# Editing a minibinder against a Curtobacterium CdiI protein

The target is a CdiI immunity protein domain-containing protein from Curtobacterium.

Target sequence: MPDDVSPVDLVDLESLTKQYPHSWTLMGAYCTVDWRDEYETAERLYDDAFGRMNRGELEEIDAELGGIAAEYPTDDAIERLLDTIGTGLDPSLDTGRTPVQWLGDLRRHVRGLIDARDA

Starting binder, 70 residues: PTFIERGVEVFIKAMEKYIAKADPKDPETRKGLRIMKRRAEILLSNNPDLPEELKEGLRKGIAEIERLLS

Here is the predicted structure of the unmutated complex.
Amino acid sequence: MPDDVSPVDLVDLESLTKQYPHSWTLMGAYCTVDWRDEYETAERLYDDAFGRMNRGELEEIDAELGGIAAEYPTDDAIERLLDTIGTGLDPSLDTGRTPVQWLGDLRRHVRGLIDARDA
Amino acid sequence: PTFIERGVEVFIKAMEKYIAKADPKDPETRKGLRIMKRRAEILLSNNPDLPEELKEGLRKGIAEIERLLS
């Protein structure tokens, strides 16, 4: 399946879930095919998911999101990543942001939570 | 529970609801069922230390999806 062309072409779901387990849990497990039946908005989903994370877990997902941003620096790359994950979340539809903007916003949200937990 | 364990709980509930309303003759529903089964399998494979209750919830969902797709 994988070709040696780009990072996105090398992505497969099983490898992704080992490399980015917290990010995949958010996007693959929380954002299932019908996630909108459980959460009215993406923000409500984030509130549930992140509200249960301790500081260490928040630091792990922040590092993962940083790695994702570095490896998938364009809208097209992020869209292909999200398609590979099979996520139900659509950054444009659900947040009004481009994939790059959405990823940056998500990371800033996590960093804000880390700061809040530092006391 | 850890974030991953909480995510598995959320996923199991979503899977159960999807299964309960699934029309297994609908091609889009069959695609969604296959996606959910694959996710459940990956969660089991990657998380051998999950509490047995969560593993059983994943296994039960997998078995029910297999029945619907059979």
């Amino acid at each position: 399946m994988p070709d040696d062309v780009s990072p996105v072409d090398l992505v497969d779901l099983e490898s992704l879930t080992k490399q980015y387990p917290h990010s995949w849990t958010l996007m693959g497990a929380y954002c299932t095919v019908d996630w909108r039946d459980e959460y009215e908005t993406a923000e409500r989903l984030y509130d549930d998911a992140f509200g249960r994370m301790n500081r260490g877990e928040l630091e792990e997902i922040d590092a993962e999101l940083g790695g994702i941003a570095a490896e998938y620096p364009t809208d097209d790359a992020i869209e292909r990543l999200l398609d590979t994950i099979g996520t139900g979340l659509d950054p444009s539809l659900d947040t009004g942001r481009t994939p790059v903007q959405w990823l940056g916003d998500l990371r800033r949200h996590v960093r804000g939570l880390i700061d809040a937990r530092d006391a | 529970p850890t974030f991953i364990e909480r995510g598995v709980e959320v996923f199991i509930k979503a899977m159960e609801k999807y299964i309960a309303k699934a029309d297994p003759k609908d091609p889009e529903t069959r695609k969604g069922l296959r996606i959910m089964k694959r996710r459940a399998e990956i969660l089991l494979s990657n998380n051998p230390d999950l509490p047995e209750e969560l593993k059983e919830g994943l296994r039960k969902g997998i078995a029910e999806i297999e029945r619907l797709l059979s």

All structures and binding effects described here are computed predictions, and none has been measured.

## The first turns of binder helix 1

The first candidate makes the edits F3W/R6Q to the starting design. Binder F3 nestles among target H22, T25, L26, Y30, A49 and M53, with a backbone hydrogen bond to E57. Binder R6 lies against target R52, which is also positive. Does F3W/R6Q improve predicted binding?

No, it is a regression. W3 keeps most of the same neighbours and hydrogen-bonds to the target's A49 backbone, but loses the bond to E57, while Q6 only grazes R52. Tryptophan may be too bulky here, though this pair alone cannot separate the two edits.

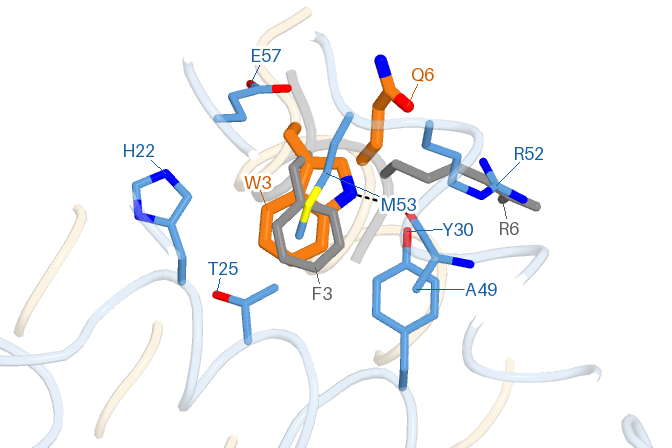
F3W/R6Q near target H22, Y30, A49, R52 and M53, with old side chains in gray, new ones in orange and target residues in blue. Dashes in these pictures mark polar contacts in a single prediction; some don't hold up in repeat predictions, and the text doesn't count them.

Binder G7 has only slight contact with target T25, A29 and Y30, while binder K17, farther along the helix, forms a salt bridge with target E38. Is G7Y/K17Y predicted to be the better binder?

No, it is predicted to be far worse, and no reliable bound arrangement emerges. A ring in place of glycine could hold the helix away from the target, and tyrosine cannot supply lysine's charge. Either edit or both could be responsible.

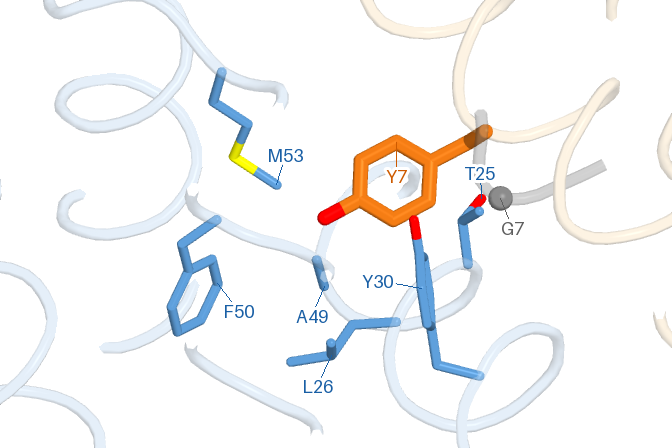
G7Y with target T25, L26, Y30, A49, F50 and M53.

Binder T2, in the loop before the helix, brushes target E57, and binder R6 rests on target R52. Does T2Y/R6Y cost any predicted binding?

No, binding holds in the prediction. Both tyrosines lie against target R52, with Y2 hydrogen-bonding to it and Y6 also reaching Y30. Binder F3's backbone bond switches from target E57 to Y30, while binder K17 loses its salt bridge and Y18 its contact with target V33. Gains and losses may cancel, and the edits are not kept.

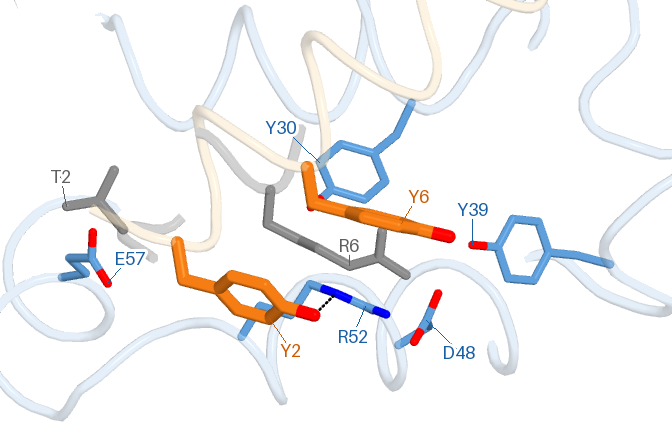
T2Y/R6Y with target Y30, D48, R52 and E57.

G7M changes only the binder glycine that skims target T25, A29 and Y30. What is the predicted verdict?

It is detrimental, and the binder's placement becomes uncertain. Even flexible methionine seems not to fit, which suggests that glycine's sparse contacts reflect a close approach with little spare room. Crowding would also fit the G7Y/K17Y result.

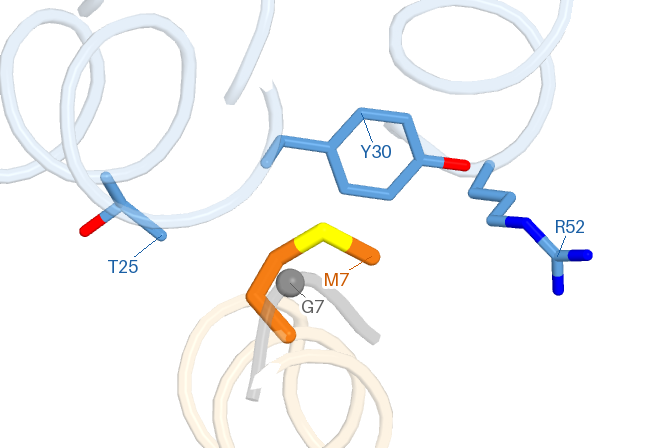
G7M with target T25, Y30 and R52.

R6Q, now alone, removes the binder's positive charge beside target R52. Does it represent an improvement in predicted binding?

No, it is neither better nor worse, so R6 stays. Q6 lies along target R52 and hydrogen-bonds to both its side chain and its backbone, yet the pairing of like charges apparently carried little penalty. This also points to tryptophan as the likely problem in F3W/R6Q.

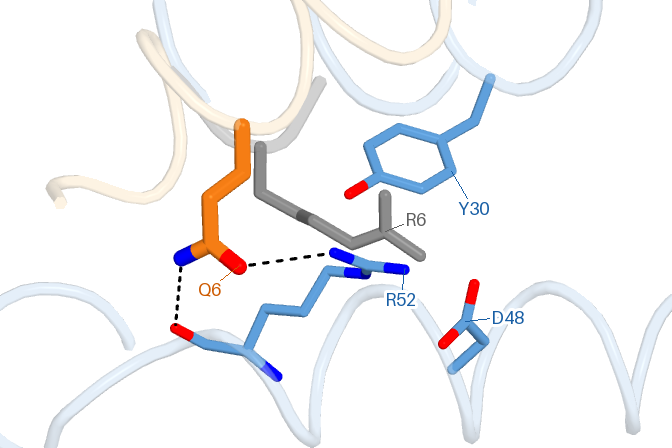
R6Q with target Y30, D48 and R52.

F3L puts a smaller, branched side chain in place of the binder ring enclosed by target H22, T25, L26, Y30, A49 and M53. Is it predicted to bind better?

No, it is predicted worse. L3 retains target H22, M53 and the backbone bond to E57, but no longer reaches T25, L26, Y30 or A49. Leucine probably leaves this largely hydrophobic pocket underfilled.

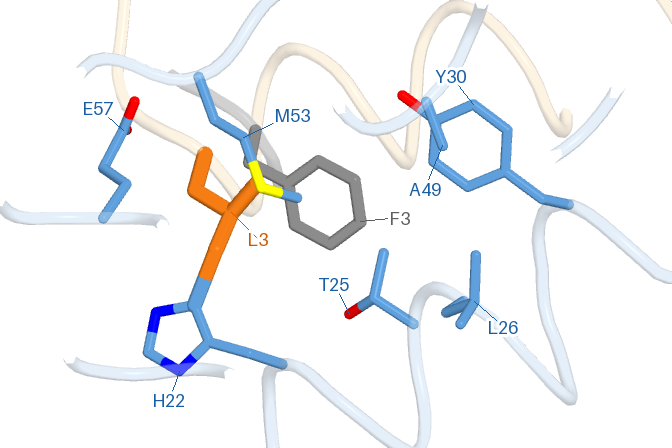
F3L with target H22, T25, L26, Y30, A49 and M53.

## Side-chain contacts on both helices

Binder I42, in helix 2, sits against target L13 and T17. Does I42P cost anything in predicted binding?

No, it comes out about level and is not adopted. P42 touches the same target residues. Binder L43 loses target W24, while the backbone of binder G7 gains a hydrogen bond to target Y30. Proline often disrupts helices, but here its nonpolar ring seems an adequate substitute.

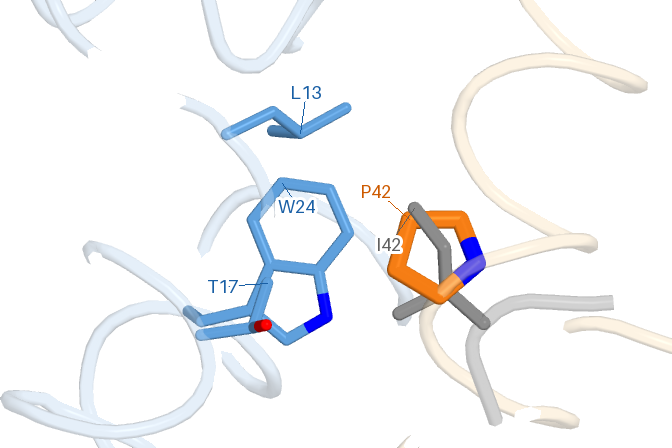
I42P with target L13, T17 and W24.

Back on helix 1, F3R replaces the binder phenylalanine lying between target H22, Y30 and M53, close to acidic E57. How does the prediction judge it?

It is strongly detrimental, leaving no dependable model of the complex. Burying a charge in a largely nonpolar pocket is probably costly, and the nearby glutamate does not appear to compensate.

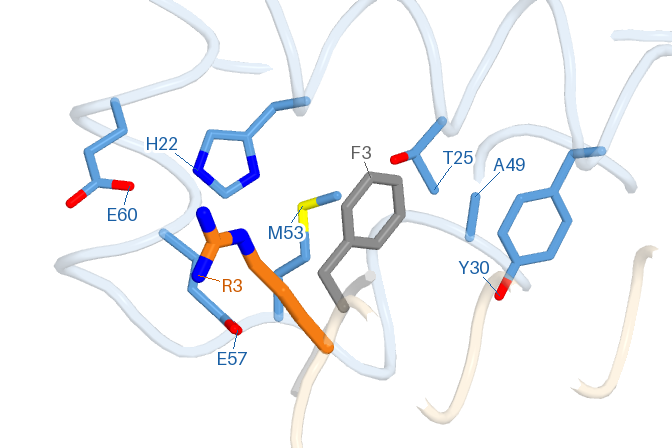
F3R with target H22, Y30, M53, E57 and E60.

F3I offers isoleucine to the same target pocket, where the binder ring spans H22, T25, L26, Y30, A49 and M53. Does predicted binding improve?

No, it regresses, and the binding position is poorly defined. With tryptophan, leucine and arginine also faring worse, the likely lesson is that this pocket needs phenylalanine's size and flat shape as well as its hydrophobicity.

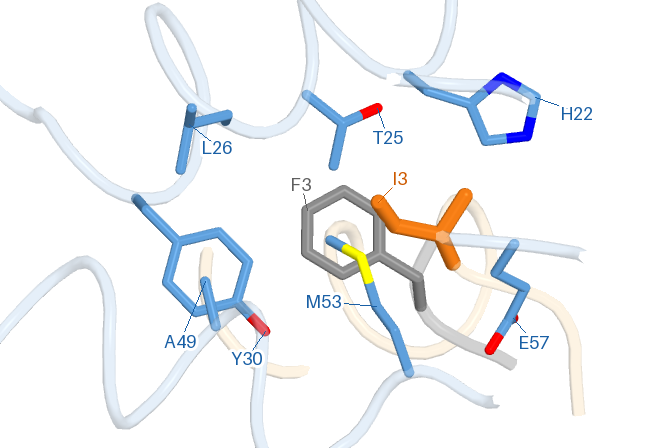
F3I with target H22, T25, L26, Y30, A49 and M53.

Binder V10 leans on target Y30. Is V10A predicted to be the better binder?

No, it is predicted comparable, so valine remains. A10 makes no lasting contact with the target. Elsewhere, binder F3 gains a backbone bond to target Y30, binder K21 loses its salt bridge to target D37, and other contacts shift. The valine contact appears dispensable.

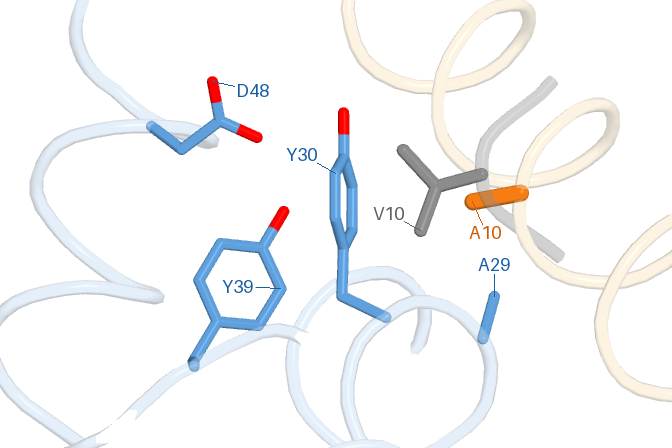
V10A with target A29, Y30, Y39 and D48.

R6D reverses the charge of the binder residue resting on target R52. Is there a predicted cost?

No, predicted binding holds, and the edit is set aside. Opposite charges might be expected to pair, but D6 only skirts target Y30 and R52 and forms no salt bridge. Binder Y18 also loses contact with target D34. Since glutamine and tyrosine were tolerated too, charge at position 6 seems to matter little.

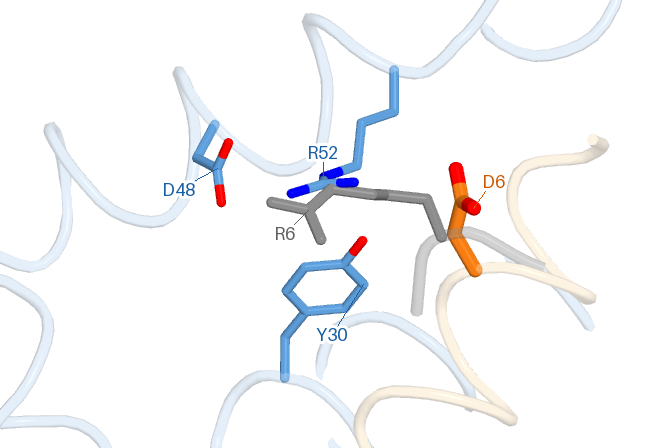
R6D with target Y30, D48 and R52.

## Around the target's T32 loop and W24

The starting sequence is still the best design so far. Its A14, in helix 1, touches target T32, and its L43, in helix 2, touches target W24. What is the predicted verdict on A14R/L43P?

It is beneficial, and this candidate becomes the best design so far. R14 hydrogen-bonds to target T32 and the Y30 backbone, and extends along T32, W35 and E38. P43 stays against target W24. Binder S45 gains a hydrogen bond to target E14, while binder K21 loses its salt bridge to target D34 and binder R39 loses its packing against W24. Arginine's reach and charge plausibly suit this acidic loop, but neither edit is tried alone, so the credit belongs to the pair.

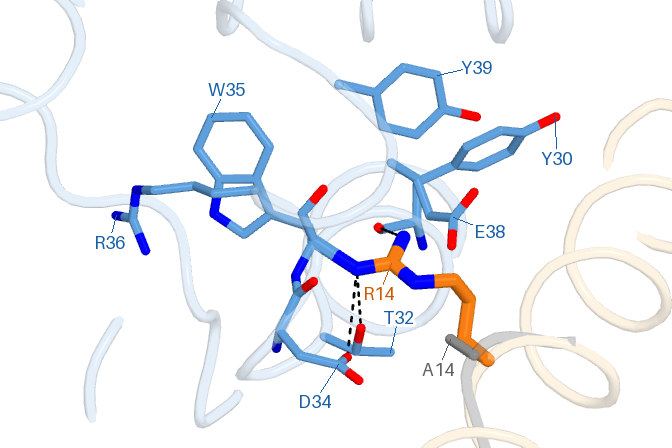
A14R with target Y30, T32, D34, W35 and E38.

In that design, binder M36 in helix 2 has no consistent contact with the target. Does adding M36Y improve predicted binding?

Yes, it is an improvement, and it is carried forward. Y36 lies across target T32, V33 and D34 and hydrogen-bonds to T32 and D34. Binder I35 now reaches target V33 and binder N46 bonds to the target's E14 backbone, although binder F3 loses target L26. Tyrosine probably suits this mixed surface because it offers both a ring for packing and a hydroxyl for polar partners.

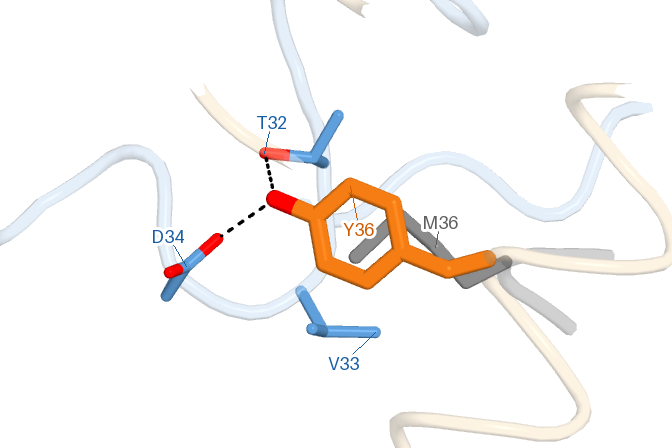
M36Y with target T32, V33 and D34.

Binder R38 in helix 2, which formed a salt bridge with target E14 in the starting design, now rests against target L13. Is R38Q predicted to beat the best design so far?

No, the two are predicted comparable, and R38 is retained. Q38 makes only glancing contact with L13, and binder S45 and N46 lose their hydrogen bonds to target E14. These contacts seem to contribute little at this stage.

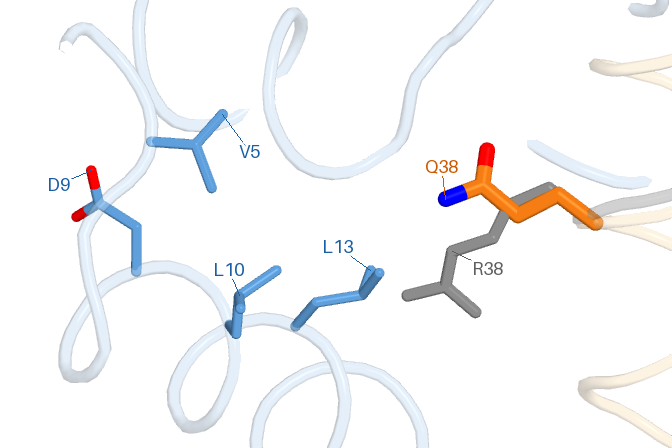
R38Q with target V5, D9, L10 and L13.

Binder R39 began against target W24 and G28, but in the best design so far it only brushes W24, G28, I85 and G86. Does R39D cost any predicted binding?

No, it brings a large predicted gain and is kept. D39 settles against target W24, and neighbouring binder R38 now hydrogen-bonds to the backbones of target T84 and I85. Binder R14 packs against target T32 but gives up its salt bridge and hydrogen bond to D34, and the bond from binder S45 to target E14 is also lost. Removing a long, poorly engaged side chain may let helix 2 sit better. D39 forms no salt bridge, however, and the contacts do not fully explain the size of the gain.

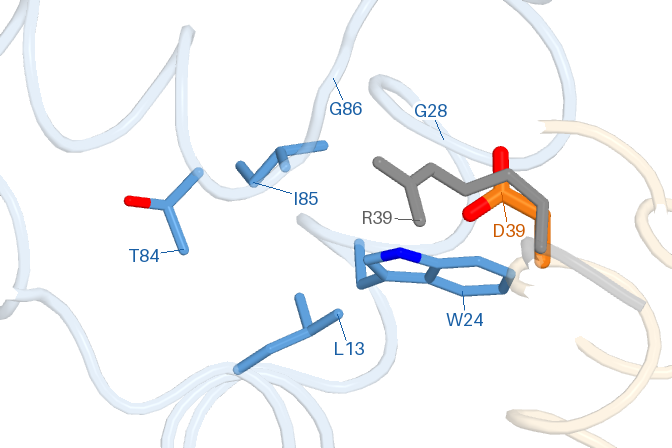
R39D with target W24, G28, T84, I85 and G86.

Binder T2 lightly touches target E57, and binder F11 in helix 1 covers target A29 and T32. What is the predicted verdict on T2S/F11L?

It is neutral, so neither edit is adopted. S2 remains marginal to E57, and L11 has little contact with A29 or T32. Binder R14 trades its packing on target T32 for W35 and regains its bonds to D34. That shift may offset the missing ring, or the ring may simply matter little.

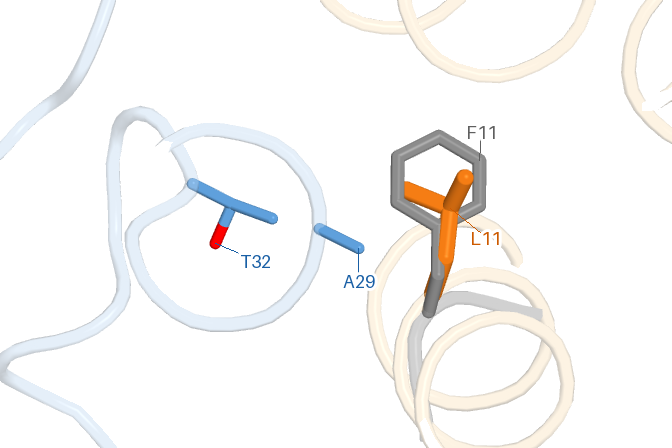
F11L with target A29 and T32.

## What the target wants

The best design overall carries A14R/M36Y/R39D/L43P. It is predicted to bind far better than the starting design, and its interface is modelled with confidence.

Final binder: PTFIERGVEVFIKRMEKYIAKADPKDPETRKGLRIYKRDAEIPLSNNPDLPEELKEGLRKGIAEIERLLS

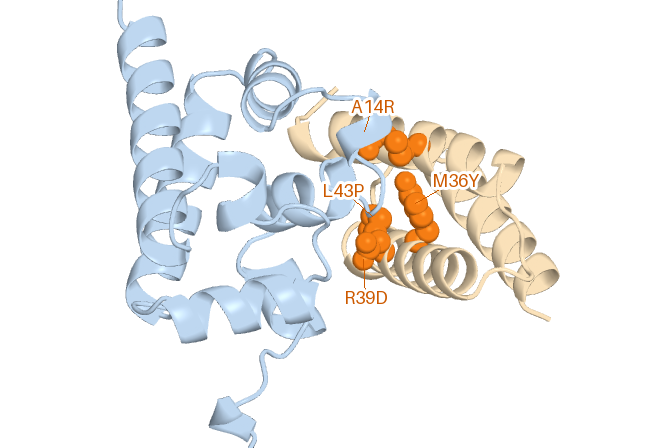
The whole final complex, with the target in pale blue, the binder in pale orange and the side chains that differ from the start as orange spheres.

On helix 1, the predictions favor phenylalanine at binder position 3, filling the pocket around target H22, Y30 and M53, and glycine at 7, where the helix passes close to the target. They disfavor larger, aliphatic or positively charged replacements at 3 and bulky side chains at 7.

At the target's T32 to D34 loop, they favor long side chains that can both pack and hydrogen-bond: tyrosine at binder position 36 and arginine at 14, the latter supported only together with proline at 43. Binder K17 and K21 form salt bridges with target E38 and D37, though their individual value is untested.

Beside target W24, the predictions strongly favor short aspartate over arginine at binder position 39, with nonpolar I42 and P43 completing the contact. Binder positions 2, 6, 10, 11, 38 and 42 tolerate the substitutions tried, and adding hydrogen bonds or an opposite charge near target R52 brings no predicted benefit.